# Single and paired changes in a minibinder against a Dehalococcoides Mut7-C protein

The binder covered a mostly helical surface of the Mut7-C RNase domain-containing protein from Dehalococcoides, where lysines and arginines lay beside exposed leucines and a few small polar residues. All structures and outcomes here were computed, and none was checked by experiment.

Target sequence: MFAASESPRFLVDQNVGKLAVYLRMLGFDARRFGSGPDKQLVSEALNEGRIILTRDHLLAERRLVKKGSLKVTLFKTEVAEDQLRQLLSDIVFSSFICPFSRCIECNYPLYPVMKDTLSERVPPYVYQNQTEFKECHHCGRIFWKGSHWQAMQELLRRVGVDNNTSC

Starting binder: MPILTLMIDEDDDGLIGLAKDEDGEVKGAEFLDTAQDYLEGYRLMLRIARERNMKPEIAEEDKEEILRMVRAAQQ

Here is the predicted structure of the unmutated complex.
Amino acid sequence: MFAASESPRFLVDQNVGKLAVYLRMLGFDARRFGSGPDKQLVSEALNEGRIILTRDHLLAERRLVKKGSLKVTLFKTEVAEDQLRQLLSDIVFSSFICPFSRCIECNYPLYPVMKDTLSERVPPYVYQNQTEFKECHHCGRIFWKGSHWQAMQELLRRVGVDNNTSC
Amino acid sequence: MPILTLMIDEDDDGLIGLAKDEDGEVKGAEFLDTAQDYLEGYRLMLRIARERNMKPEIAEEDKEEILRMVRAAQQ
């Protein structure tokens, strides 16, 4: 078994931005790189211990990658579902899936919140039909297992990943 | 003792300092782009290593080239 026991963390290049949303839905810490030269992207990844996700093959060919100091996953497809399938085919990543645990907007962890406190904070039809809610303490958004959750479950089925999530 | 390893980032591009823990795992990087030549980069790496109580070193594969360029810049 490798030494690391924690979920991988990602730095998502602008050319794969939709993948960041999928990864956050699956519970991964996936920070988007804003803008800047490649050296800035590399610097942030090294200093934060993040794996770069990109379609730029020049990043994957850097000396630091060849030496094993910088970790880069290169995608040749622009289709986010295919990118996710590629990434999750590796058990090192797929074993850390923990859906419904991270805010898709701001990348912070989600925390359970009692339904009884939410009658004025979510649409009535959601309040009536949902039983499990979580809150992002950074942005205040409330999340529930609605149609986005159902679409994500189907996505995982299509990419062939077992989503049994004891997290 | 943590290690600060000086190396060439890309062929002929510039110098980078890799911060490594005692087990040799990379924990960060210092891009030395403010240095105008290899002598400045080498001195900056040594200063950072001293300030952060790190063992400075030069990556073996780049050592001959870096030291040659540092010495040339001193002349």
């Amino acid at each position: 078994m490798f030494a690391a026991s924690e979920s991988p963390r990602f730095l998502v290049d602008q050319n794969v931005g939709k993948l960041a949303v999928y990864l956050r839905m699956l519970g991964f810490d996936a920070r988007r790189f804003g803008s800047g030269p490649d050296k800035q992207l590399v610097s942030e990844a090294l200093n934060e211990g993040r794996i770069i996700l990109t379609r730029d093959h020049l990043l994957a060919e850097r000396r630091l990658v060849k030496k094993g100091s910088l970790k880069v996953t290169l995608f040749k497809t622009e289709v986010a579902e295919d990118q996710l399938r590629q990434l999750l085919s590796d058990i090192v990543f797929s074993s850390f899936i923990c859906p419904f645990s991270r805010c898709i907007e701001c990348n912070y962890p989600l925390y359970p919140v009692m339904k009884d406190t939410l009658s004025e904070r979510v649409p009535p039809y959601v309040y009536q039909n949902q039983t499990e809610f979580k809150e992002c303490h950074h942005c205040g958004r409330i999340f529930w297992k609605g149609s986005h959750w159902q679409a994500m479950q189907e996505l995982l089925r299509r990419v062939g990943v077992d989503n049994n999530t004891s997290c | 003792m943590p290690i600060l390893t000086l190396m060439i980032d890309e062929d002929d591009d510039g110098l980078i300092g890799l911060a490594k823990d005692e087990d040799g795992e990379v924990k960060g990087a210092e891009f030395l782009d403010t240095a105008q030549d290899y002598l400045e980069g080498y001195r900056l790496m040594l200063r950072i290593a001293r300030e952060r109580n790190m063992k400075p070193e030069i990556a073996e594969e780049d050592k001959e080239e870096i030291l040659r360029m540092v010495r040339a810049a001193q002349q």

In the 75-residue starting design, binder M7, L18, A29 and F31 supplied nonpolar contacts around target V42, L46 and L64. Acidic binder residues paired with target K39, R62, R63 and K67. Each variant was made from, and compared with, the best design so far, called the baseline.

## Variant 1

Changing binder R to K at position 68 made no appreciable predicted difference. R68, in the second helix, had no persistent target contact, and lysine preserved its charge. The variant could not be placed reliably on the target, however, so the tie was uncertain. The baseline stayed.

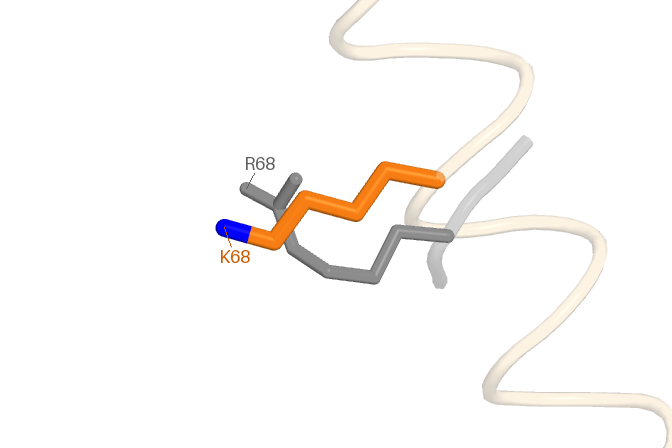
R to K at binder position 68, with the old side chain gray, the new one orange, and no target residue (blue in these close-ups) near enough to draw. Each close-up shows one of several predicted models, with close polar atoms joined by dashes; some don't hold up in repeat predictions, and the text doesn't count them.

## Variant 2

V to A at position 26 gave a predicted loss and was dropped. Binder V26, in a loop, had rested against target S69. Alanine may have been too short to cover that spot, although no dependable model of the complex emerged to show this.

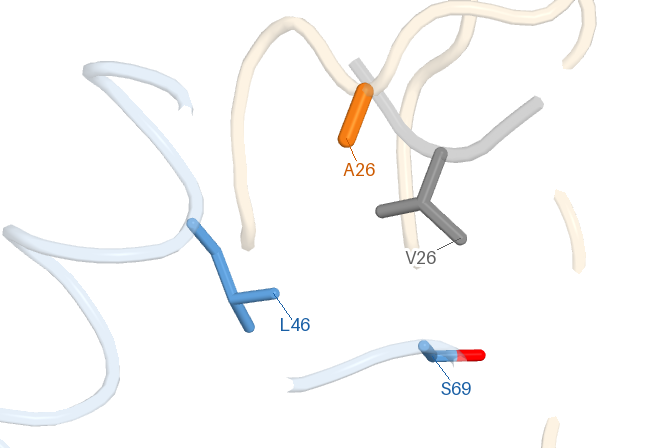
V to A at binder position 26, with target L46 and S69.

## Variant 3

F to Y at position 31 gave a predicted gain and became the baseline. On the binder's third strand, F31 had lain against target K39, V42 and S43. Tyrosine kept the K39 and S43 contacts, gave up V42 and hydrogen-bonded to target R62. Its hydroxyl plausibly helped by offering a polar partner while preserving the ring.

Other contacts moved too. The backbone hydrogen bond of binder I8 switched from target R63 to K67, binder D9 met target L64 as binder L18 eased away, and binder E61 lost its salt bridge to K67.

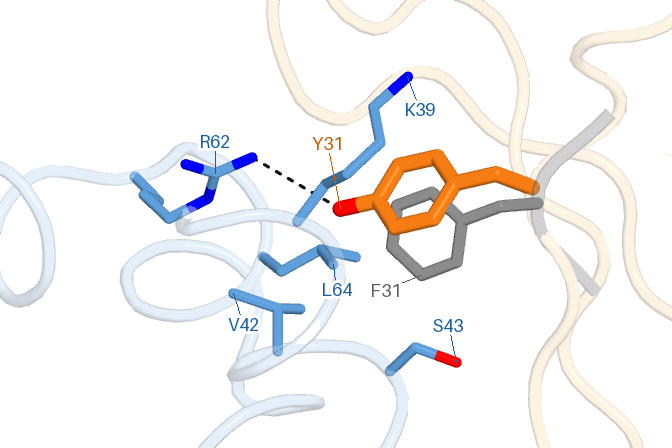
F to Y at binder position 31, with target K39, V42, S43, R62 and L64.

## Variant 4

With Q to E at position 74, the prediction was essentially unchanged. Neither residue, near the end of the binder's second helix, engaged the target, so the added negative charge had no evident partner. The change was not kept.

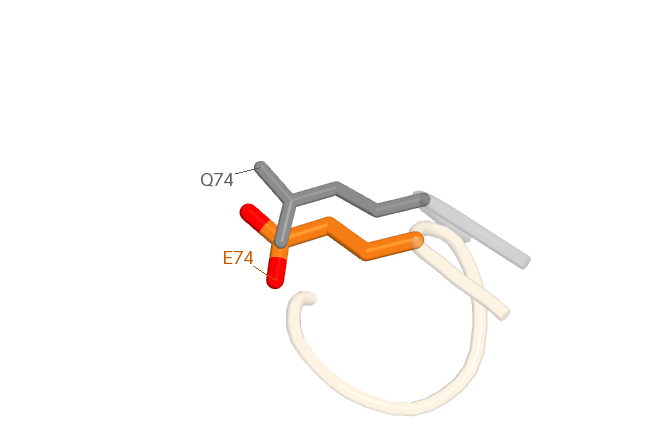
Q to E at binder position 74, with no target residue near enough to draw.

## Variant 5

V to M at position 26 and A to I at position 29 together produced a large predicted loss. In the baseline, both binder residues touched target L46, and A29, on the third strand, formed a backbone hydrogen bond with target N47. Larger side chains may have crowded this close approach. The variant's placement was unreliable, neither change could be blamed individually, and both were discarded.

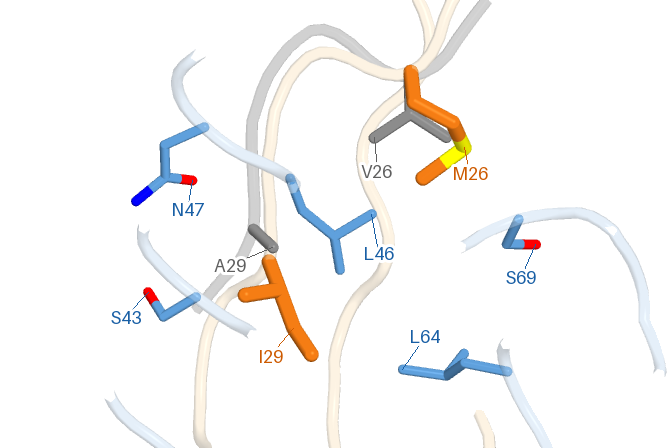
V to M at binder position 26 and A to I at position 29, with target S43, L46, N47, L64 and S69.

## Variant 6

Combining D to S at position 13 with A to H at position 29 led to a large predicted loss. Binder D13, in a loop, had touched target K39 and formed a salt bridge with R62. Serine removed that charge, while histidine put a bulky ring where alanine had fitted against target L46. With no trustworthy model of the complex, this variant alone could not separate the effects. The baseline stood.

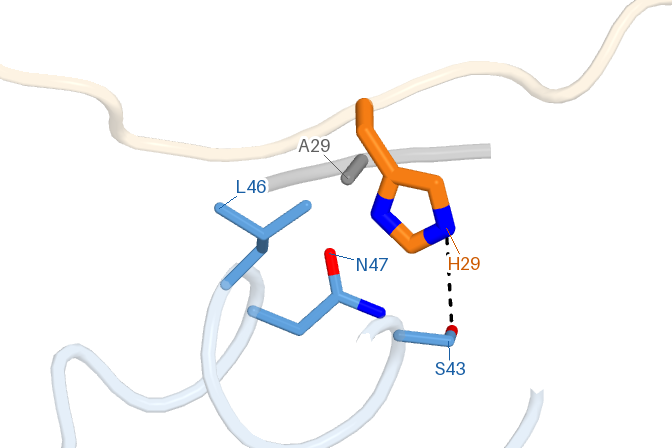
A to H at binder position 29, with target S43, L46 and N47.

## Variant 7

A large predicted loss followed D to Y at position 33, which was set aside. Binder D33, in a loop, had formed a salt bridge with target K39. Tyrosine could not supply that charge and added bulk. Either might have mattered, but the binder's position was too uncertain to tell.

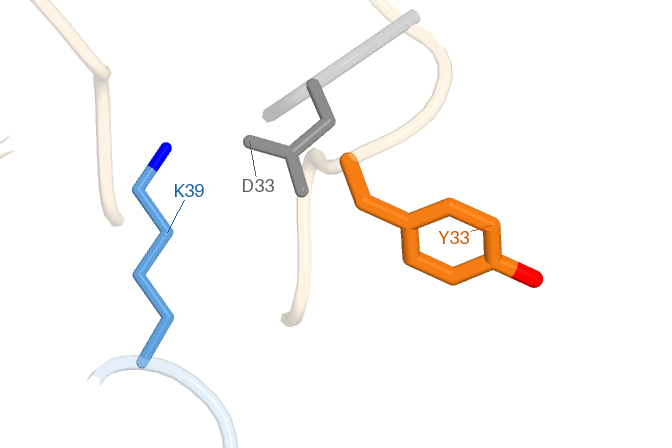
D to Y at binder position 33, with target K39.

## Variant 8

Y to E at position 31 resulted in a predicted loss, so tyrosine remained. Glutamate still touched target S43 but lost the contact with K39 and the hydrogen bond to R62, forming a salt bridge with neither. Binder I16 also left target L64, while binder I8 and E61 regained their starting interactions. The site appeared to value an aromatic surface over a negative charge, despite its basic neighbors.

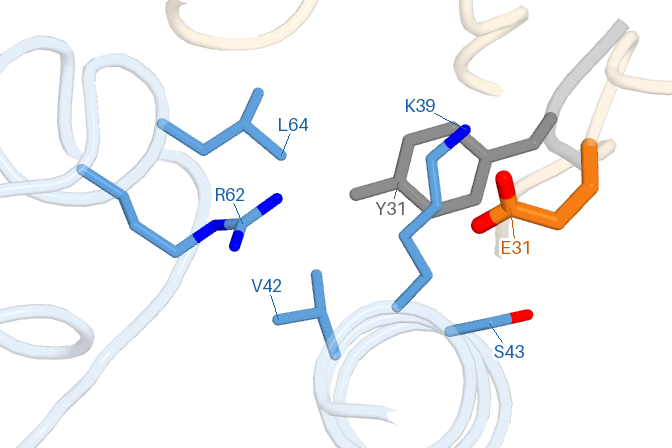
Y to E at binder position 31, with target K39, V42, S43, R62 and L64.

## Variant 9

D to S at position 13, this time alone, was predicted to be neutral and was not adopted. Serine gave up the contacts with target K39 and R62, but binder E10 picked up a salt bridge to R62 and binder E61 one to K67, perhaps compensating. This tolerance pointed to histidine at position 29 as the likelier cause of the loss in variant 6.

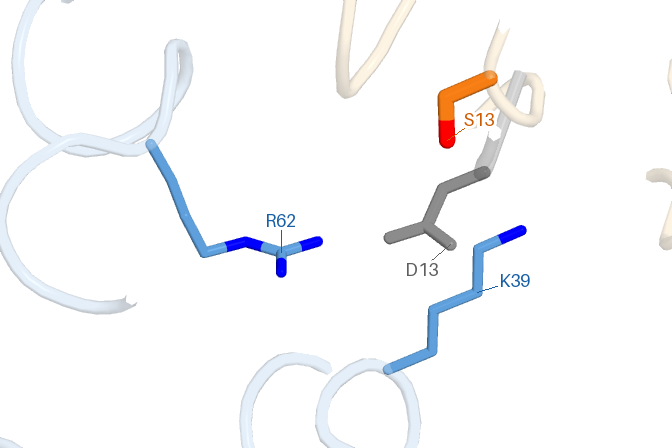
D to S at binder position 13, with target K39 and R62.

## Variant 10

L to S at position 18 brought a large predicted gain and set a new baseline. Binder L18, on the second strand, had only grazed target L46, L64 and S69, and serine made no lasting contact. The binder shifted on the target: its M7 left target L64 and K67, and its I8 no longer leaned on R63. Binder D9, E10 and D11 formed salt bridges with target K67, R63 and R62, respectively. The benefit probably came from this better alignment of charges.

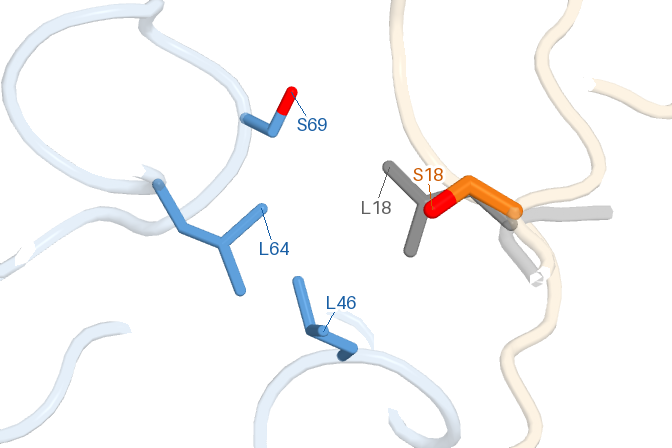
L to S at binder position 18, with target L46, L64 and S69.

## Variant 11

Changing E to K at position 30 yielded a predicted gain and was carried forward. This third-strand binder residue had no consistent target contact before or after the charge reversal, so the contacts did not explain the result.

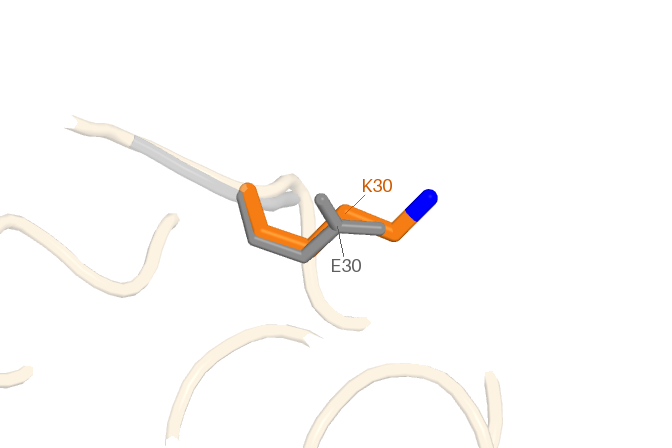
E to K at binder position 30, with no target residue near enough to draw.

## Variant 12

P to A at position 2 and S to L at position 18 jointly gave a predicted gain, and both entered the baseline. Binder position 2, in a loop, stayed clear of the target, and the restored leucine again brushed target L46, L64 and S69. A potentially repulsive approach between binder K20 and target K67 disappeared, as did a salt bridge between binder E25 and target K71.

Neither change could be credited alone. The salt bridges gained in variant 10 survived, so that arrangement evidently did not require serine.

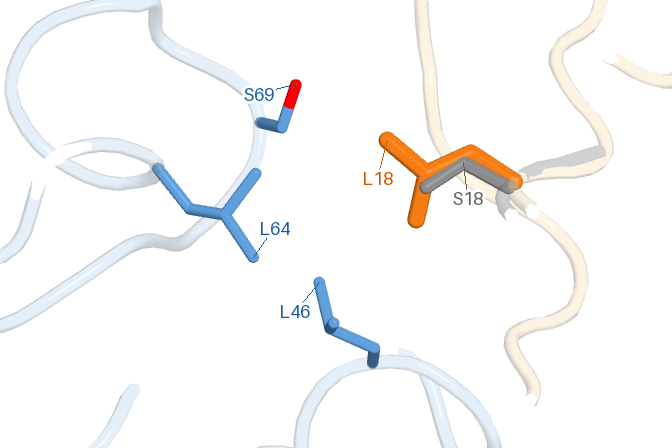
S to L at binder position 18, with target L46, L64 and S69.

## Variant 13

V to T at position 26, paired with L to W at position 44, caused a large predicted loss and was not retained. Binder V26 had touched target L46 and S69, whereas the more polar threonine kept only L46. Position 44, in the binder's first helix, skimmed target N47 with either side chain. Binder Y31 lost its contact with target S43, though the E25 bridge to target K71 returned. Poorer nonpolar packing or strain from the bulky tryptophan could have been responsible.

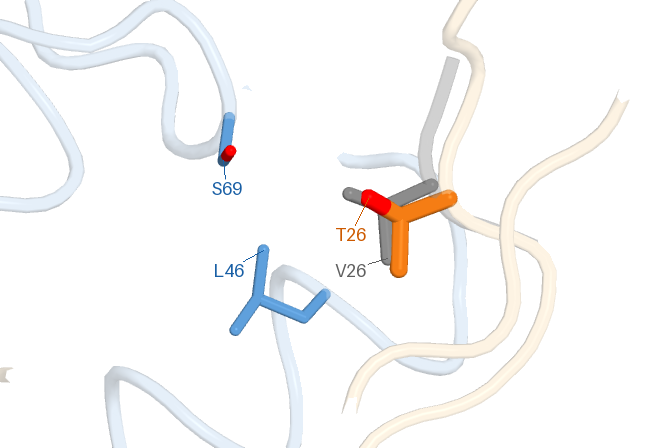
V to T at binder position 26, with target L46 and S69.

## Variant 14

E to W at position 10 with I to A at position 16 gave a large predicted loss, and the baseline was kept. On the binder's first strand, tryptophan lay against target R63 but could not reproduce the salt bridge of E10. On the second, alanine lost the contact of I16 with target L64, which binder D9 now touched. Both the lost charge pair and the lost hydrophobic cover were plausible contributors.

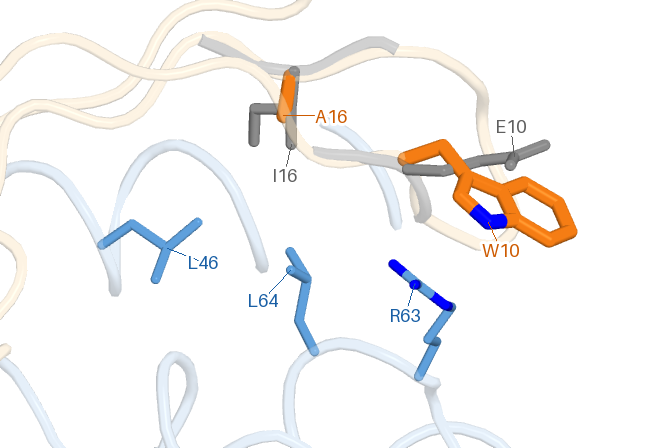
E to W at binder position 10 and I to A at position 16, with target L46, R63 and L64.

## Variant 15

For K to N at position 20, the outcome was a large predicted loss. Binder K20, on the second strand, had hydrogen-bonded to target S69. The shorter, uncharged asparagine may have failed to reach it, but the modelled complex was too doubtful to confirm this. Lysine stayed.

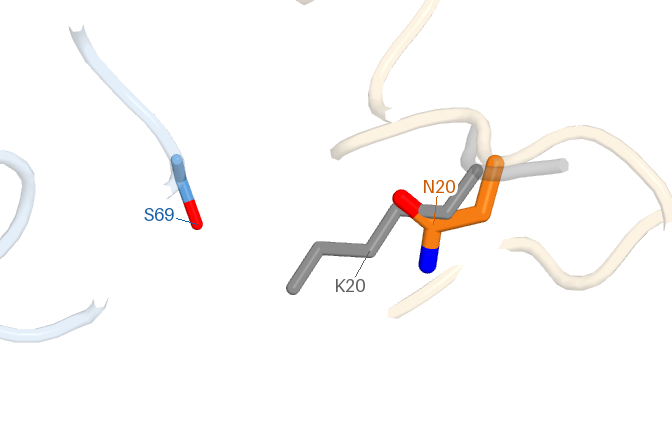
K to N at binder position 20, with target S69.

## Variant 16

Y to F at position 31 left the prediction about level and was not adopted. Phenylalanine kept the contacts with target K39 and S43 and added V42. In this baseline, binder Y31 no longer hydrogen-bonded to target R62, which may explain why the hydroxyl seemed useful in variant 3 yet dispensable here.

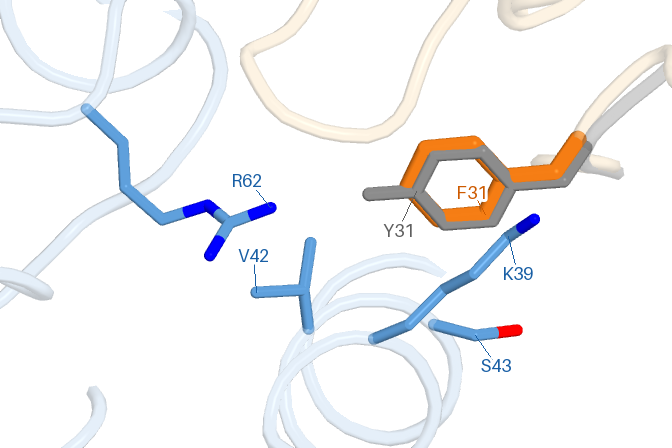
Y to F at binder position 31, with target K39, V42, S43 and R62.

## The best design and the target's preferences

Variant 12 was best overall, with a large predicted gain over the start and a confidently modelled interface. Its net changes were P to A at position 2, E to K at position 30 and F to Y at position 31.

Final binder: MAILTLMIDEDDDGLIGLAKDEDGEVKGAKYLDTAQDYLEGYRLMLRIARERNMKPEIAEEDKEEILRMVRAAQQ

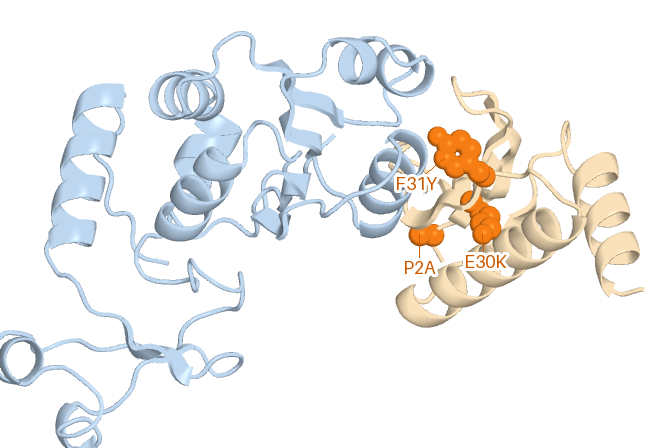
The final complex, with the target pale blue, the binder pale orange and the side chains that differ from the start as orange spheres.

The predictions favored acidic binder residues facing the target's basic ones: D9 with K67, E10 with R63, D11 and D13 with R62, and D33 with K39. Binder D12 added a hydrogen bond to the backbone of target R63. D13 was replaceable in an earlier baseline.

They also favored an aromatic ring at binder position 31, against target K39 and S43, and lysine at 20 and valine at 26, beside target S69. A small A29 against target L46 and N47 and a hydrophobic I16 on target L64 appeared suitable, although both were changed only in pairs.

The models argued against bulk at binder position 29, alanine at 26, asparagine at 20 and glutamate at 31. They also disfavored trading the acid for an aromatic ring at position 33, and possibly at 10.